The starting design is a 124-residue nanobody against a DUF4123 domain-containing protein from Marinobacter. Structures and binding effects alike are computed, not measured, and may be mistaken.

Target: MMPKLNSKTVFVIIEGHPKRPILPVLYDLESQPHWRYLFADTEWGPYQSESPLLIQTDAGSPFLQRVMDDMQSPNGWLGLILESTEDFDTVLSWAQQRLTVALAPPRTGLLRYYDPLIWHALCTAGGRIGETIQHGHYWLDDGDAGCWHTSAKPEPVAEPATSGLSPEQYQALASLASRTNSGQVTS

Starting nanobody: QVQLQESGGGLVQAGGSLRLSCTVSGRTLGNHAFGWFRQAAGKGREFVAAMITRDDRTYHTDSVKGRFTISKDSAKNTMYLQMNSLKPEDTAVYYCAHSDSPLVFFKAGSYDNWGQGTQVTVSS

Predicted complex (target, then binder):
Amino acid sequence: MMPKLNSKTVFVIIEGHPKRPILPVLYDLESQPHWRYLFADTEWGPYQSESPLLIQTDAGSPFLQRVMDDMQSPNGWLGLILESTEDFDTVLSWAQQRLTVALAPPRTGLLRYYDPLIWHALCTAGGRIGETIQHGHYWLDDGDAGCWHTSAKPEPVAEPATSGLSPEQYQALASLASRTNSGQVTS
Amino acid sequence: QVQLQESGGGLVQAGGSLRLSCTVSGRTLGNHAFGWFRQAAGKGREFVAAMITRDDRTYHTDSVKGRFTISKDSAKNTMYLQMNSLKPEDTAVYYCAHSDSPLVFFKAGSYDNWGQGTQVTVSS
């Protein structure tokens, strides 16, 4: 069952795969694509080729339908569908500011909060109510039938001003199982 | 105590290939941060590649992208760095690094545990 979208415009954060590139699909389906590399102008900029994209699109667009279909597919795009009343630059800033987690100094790391497994763990373990994002929708398939989940007014990072996770959030991430399909992990 | 043991280094001609291995003891690969770093003579440790062993998402520095691939074999509790199209500039001691953290780390200071290093020498 597809998520119900209350907003006319939505924002998508998605990671591509070399065999499932996003930009060719976006430019095929949108006449005026509106997107940015999430890592651009952040400390993660040197790794831009690995960056997810932030994409603005309409709730009824063929592109959004393709995103939702792909997210449900095996080995499909990983990401989030975000509803916000803010403009693109505000959502981009929000998304970029949550890419870094600061642990006990001097440690910093990349937080891939846009992975549905990580997002779910953060939001359920110690996420907070925020103001920028009204709803975050994501597909999660944990070995049963997959389903759409919705986070209401999510703030996935417990202390975003200091890039801090709560102890509960850190433990939830540390406890995530290895990704497997009913059997084999290969890499 | 986590211990990391690198192997697979050696002398190779430019254009050749090597595969480095990093066998982990004291921990299963699980949901942990792993990275490969290298240190050329007279330089600091440089980031090469990273992953979290929970999934197959990997990160590589630009100078090795398309030539080097980090990977894992969870059954053997081993991490790999496949190095193809080697250049003299790749000559360095290569280190694997680990942290019990579920985050991706790109800086040497973020890793807790280090192997002894293995020398890779690429002749022209």

Numbering is sequential along each chain, with no antibody scheme. The binder's CDR3 lies along a target strand, its V104 pairing backbone to backbone with target L110, while CDR2 faces the charged target residues E15, E50, R112 and D115. Below, mutated residues are always the binder's, and those they touch are the target's. Each mutant is built on the working design, the best so far.

## Mutant 1

Q: D55R reverses a CDR2 charge that pairs with target R112, and L103P alters a CDR3 leucine resting on target L103 and L111. Is predicted binding up, down or flat?

A: Down. R55 pairs with target D115, but the pose shifts, binder R54 loses its own bridge to D115, and P103 holds only L111. The new bridge probably cannot repay these losses.

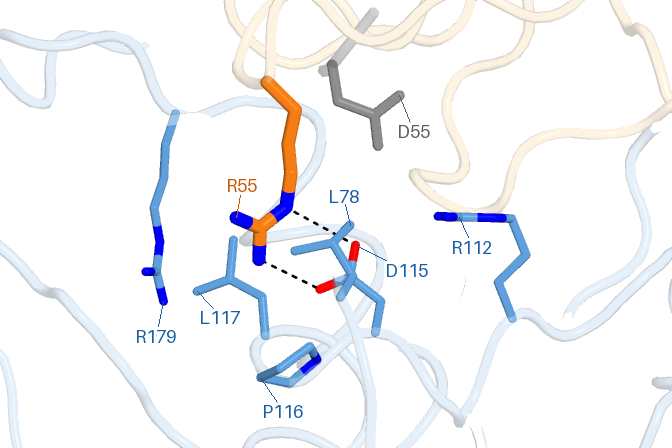
D55R near target L78, R112, D115 and L117, with the old side chain gray, the new one orange and target residues blue. Throughout, dashed lines are the polar contacts of just the one model drawn; only those that persist from model to model count as bonds in the text.

## Mutant 2

Q: In CDR3, S99 grazes target R107 and P102 rests on L173. How does S99R with P102K stack up against the working design?

A: Far behind in predicted binding, with no reliable pose. Arginine may repel target R107, and lysine may suit the greasy helix poorly.

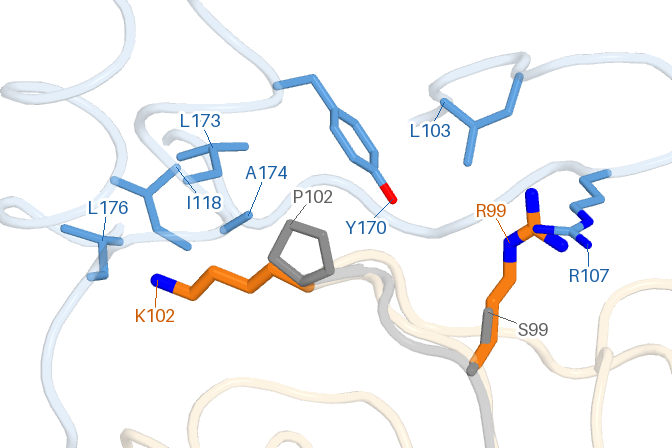
P102K and S99R overlaid on the earlier pose, near target R107, Y170 and L173.

## Mutant 3

Q: CDR2's R54 forms a salt bridge with target D115, and CDR3's K107 brushes T108. Should I prioritize R54Q with K107L?

A: No, expected binding falls sharply, and the complex cannot be placed with confidence. Glutamine cannot form that salt bridge, a plausible cause.

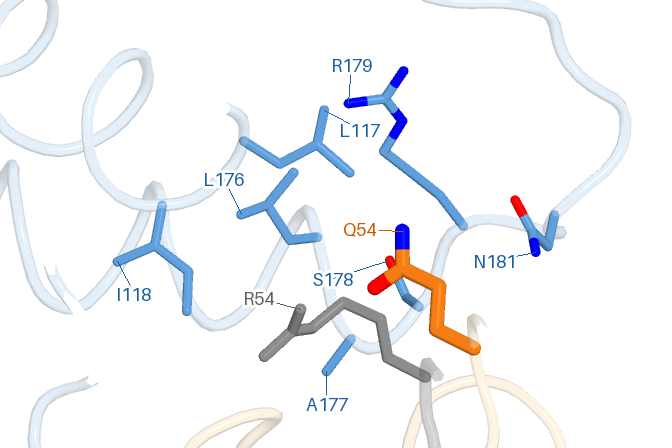
R54Q near target L117, I118 and R179.

## Mutant 4

Q: R54D reverses the charge facing target D115, and T58H changes a CDR2 residue that skims E50. Does modelled binding rise, fall or hold?

A: It falls steeply. The pose shifts and D54 merely grazes target S178 and R179, while H58 still skims E50. Repulsion from D115 is a likely contributor.

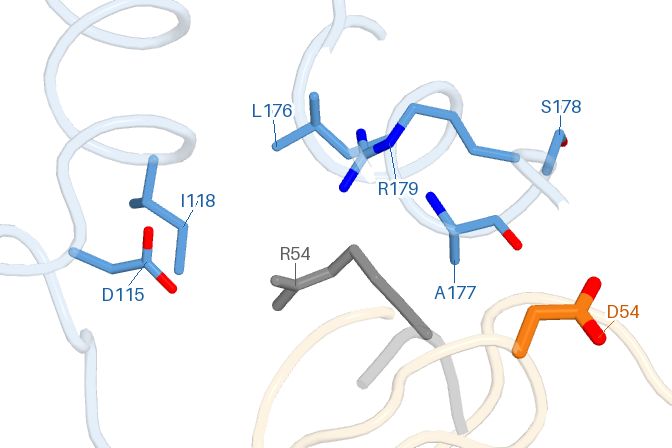
R54D near target D115, S178 and R179.

## Mutant 5

Q: This mutant combines G30T, R57L, Y59W and F105R. G30 has no steady partner, R57 bridges to target E15 and E50, Y59 lies on E50 and L110 and hydrogen-bonds to R112, and F105 covers target L103, T108 and G109. How does it compare?

A: It is predicted to trail badly, without a dependable pose. Removing charge beside the glutamates and adding it at a packed site could both hurt.

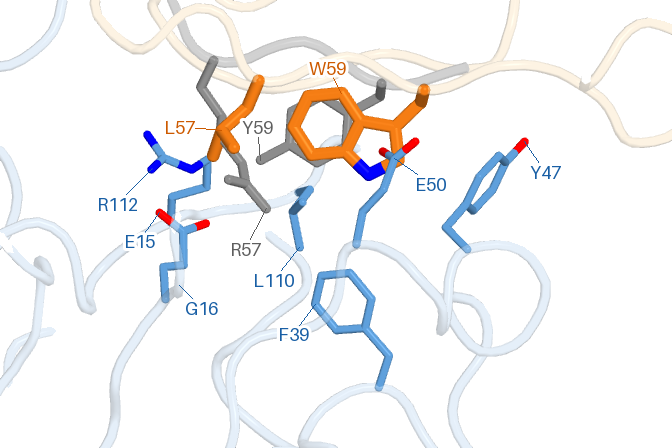
Y59W and R57L near target E15, E50, L110 and R112.

## Mutant 6

Q: CDR1's N31 brushes target L176, T53 has no steady contact, R54 pairs with D115, and S99 grazes R107. Is N31W, T53E, R54Y and S99Q a combination to prioritize?

A: No, predicted binding drops. W31 packs on target A177 and hydrogen-bonds to L173's backbone, and Q99 hydrogen-bonds to R107. But Y54 gives up the D115 bridge, which may outweigh those gains.

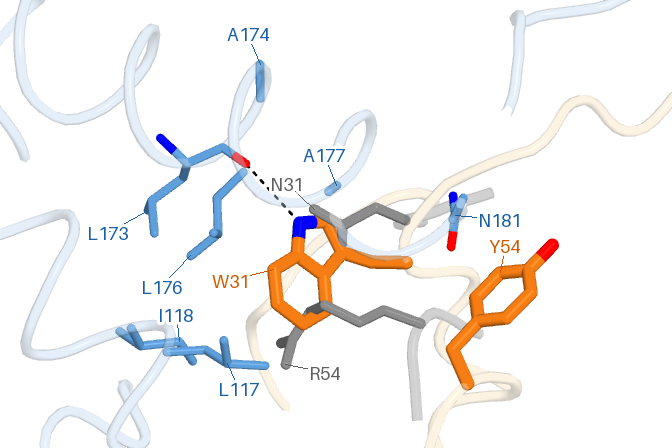
R54Y and N31W near target L173, A177 and N181.

## Mutant 7

Q: G30Y and K107Y alter residues with little or no contact. Y59H and F106L alter rings that share target L110, with F106 also against W44 and Y47. Is computed binding up, down or flat?

A: Far down, and no trustworthy pose emerges. Shrinking both neighbors of target L110 may loosen the interface's center.

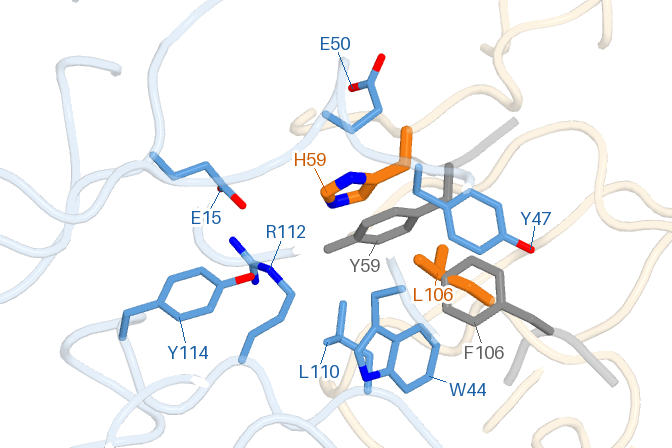
Y59H and F106L near target W44, Y47, E50 and L110.

## Mutant 8

Q: D100W changes a CDR3 residue with no steady partner, and F106L replaces the ring against target W44, Y47 and L110. Ahead, behind or level?

A: Behind, by prediction. W100 only brushes target A177, while L106 keeps W44 and Y47 but loses L110. Leucine seems too small to span the site.

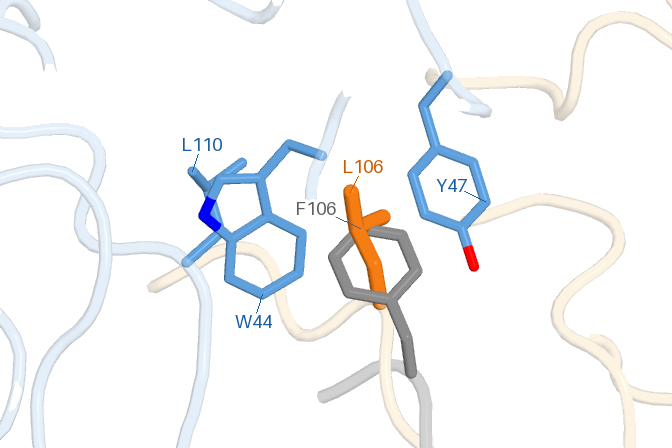
F106L near target W44, Y47 and L110.

## Mutant 9

Q: R54 pairs with target D115, T58 skims E50, binder L103 rests on target L103 and L111, and S110 lies on R107 and hydrogen-bonds to T108's backbone. Should I prioritize R54K, T58V, L103Q and S110I together?

A: No, modelled binding falls greatly, with no settled pose. Lysine preserves the charge, so the lost greasy packing or serine hydroxyl may matter more, though the causes cannot be separated.

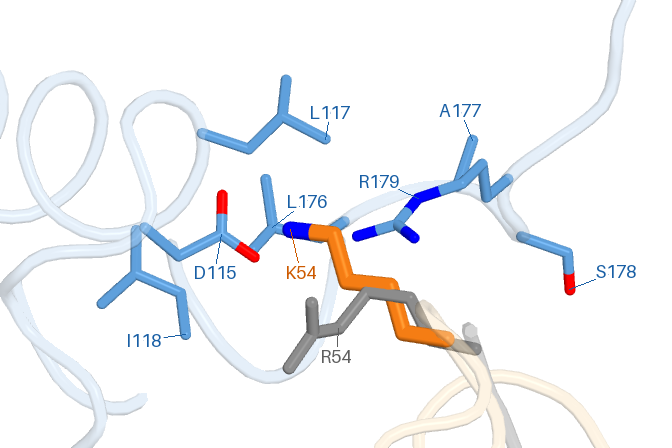
R54K overlaid on the earlier pose, near target D115, L117 and I118.

## Mutant 10

Q: Y59Q removes the ring on target E50 and L110. P102N and L103D replace residues on target L173, L103 and L111, and S110Y enlarges the one beside R107. Which way does predicted binding go?

A: Steeply down, leaving the pose uncertain. Polar groups facing leucines probably shed water and get little in return.

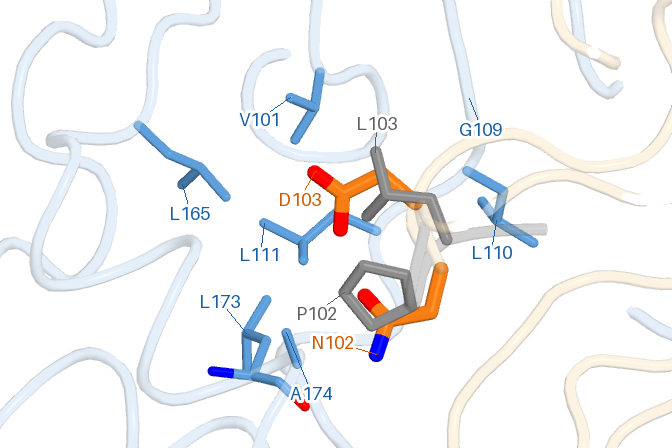
L103D and P102N overlaid on the earlier pose, near target V101, L111 and L173.

## Mutant 11

Q: T58L changes the residue skimming target E50, and F106Y adds a hydroxyl to the ring against W44, Y47 and L110. How does the pair stack up?

A: Far behind in expected binding. Both keep their partners, but the pose shifts, breaking binder D55's bridge to target R112. The hydroxyl may fit poorly, though the local contacts do not explain so large a drop.

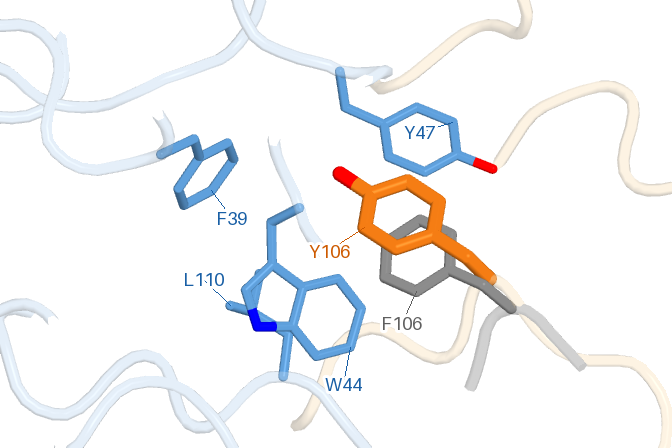
F106Y near target F39, W44, Y47 and L110.

## Mutant 12

Q: N31 brushes target L176, CDR2's T53 and D56 have no steady contacts, and S110 touches R107 and T108. Should I prioritize N31F, T53L, D56G and S110D together?

A: Yes, predicted binding rises, and this becomes the working design. F31 packs on the helical target residues L117, I118 and L176. D110 lies against R107 with a backbone hydrogen bond, while L53 and G56 stay clear. Hydrophobic burial and complementary charge are likely reasons, but no mutation is tested alone.

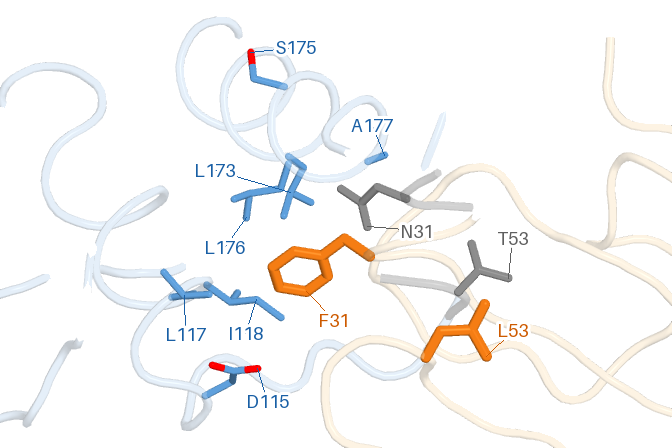
N31F and T53L near target L117, I118 and L176.

## Mutant 13

Q: Y59 now lies on target F39, Y47, E50 and L110 and hydrogen-bonds to R112, while F106 meets W44, Y47 and L110. After Y59F with F106L, is modelled binding up, down or flat?

A: Down. F59 loses target F39 and the hydrogen bond, and L106 again misses L110. Both smaller side chains probably leave the patch underfilled.

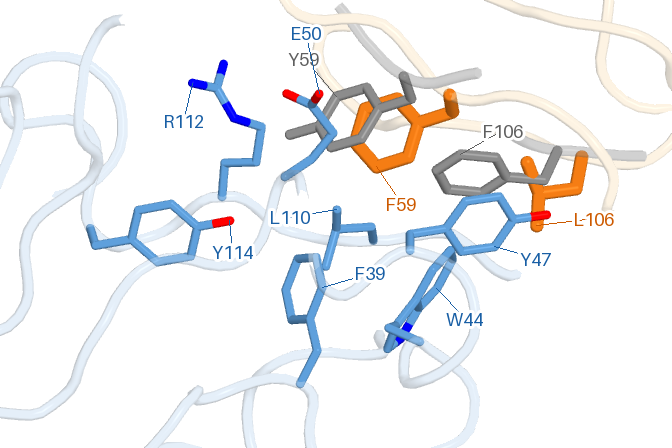
Y59F and F106L near target F39, W44, Y47, L110 and R112.

## Mutant 14

Q: R57 bridges to target E15 but sits near the like charge of R112, and P102 touches L173 and A177. How does R57K with P102F compare?

A: Ahead in predicted binding, so both mutations carry forward. F102 spreads across target L103, L165, Y170, L173, A174 and A177. K57 loses the E15 bridge but hydrogen-bonds to E50's backbone. The ring filling a hydrophobic surface is the likelier cause, though lysine may contribute.

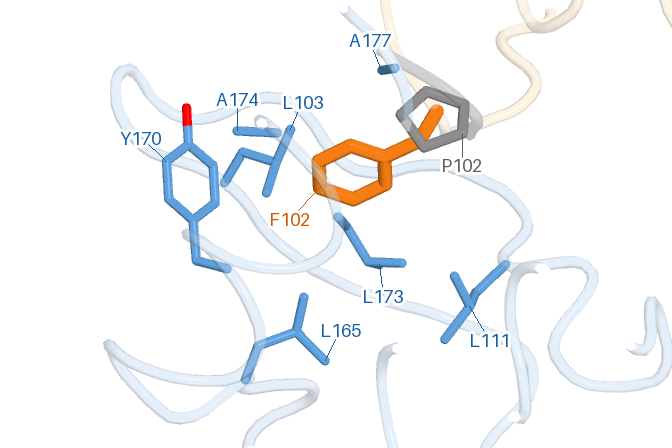
P102F near target L103, L165, Y170, L173, A174 and A177.

## Mutant 15

Q: CDR1's L29 lies along target S178, R179 and T180, and F106 against W44, Y47 and L110. Does L29P with F106Y deserve priority?

A: No, expected binding falls sharply. P29 keeps only target S178, and Y106 loses L110. Proline probably lacks the reach, and the hydroxyl is again a suspect.

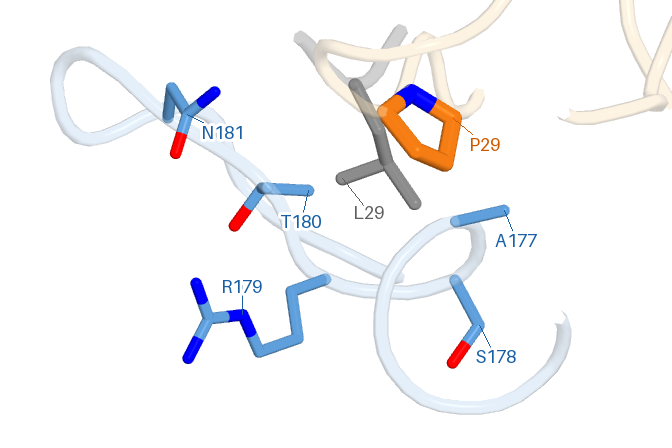
L29P near target S178, R179 and T180.

## What the target wants

The best design is mutant 14, carrying N31F, T53L, D56G, R57K, P102F and S110D. Its modelled interface is confident, and its predicted binding is far better than the start's.

Final nanobody: QVQLQESGGGLVQAGGSLRLSCTVSGRTLGFHAFGWFRQAAGKGREFVAAMILRDGKTYHTDSVKGRFTISKDSAKNTMYLQMNSLKPEDTAVYYCAHSDSFLVFFKAGDYDNWGQGTQVTVSS

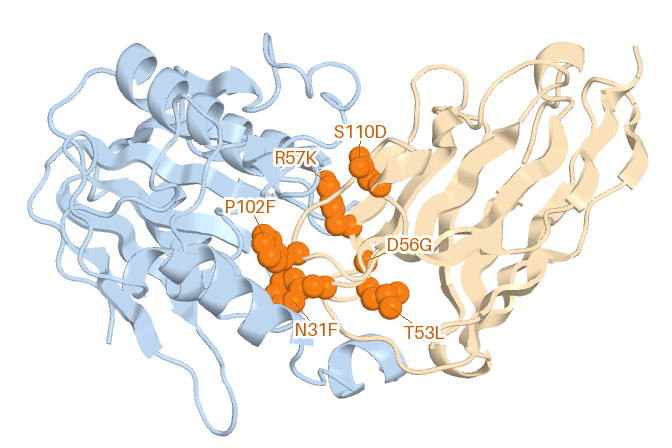
The final complex, with the target pale blue, the binder pale orange and side chains that differ from the start as orange spheres.

The predictions favor phenylalanines at binder positions 31 and 102, covering the target's hydrophobic helices. They favor keeping binder L103, V104 and F105 along the target strand, with Y59 and F106 over target Y47 and L110. Around this core, they favor matched charges: binder R54 with target D115, binder D55 with target R112, and binder D110 and D112 with target R107, plus binder K57 beside the target's glutamates.

They disfavor polar residues at binder positions 102 and 103, leucine or tyrosine at 106, proline at 29, and replacing R54 or Y59. Every mutant changes several residues, so each single-position preference remains an inference.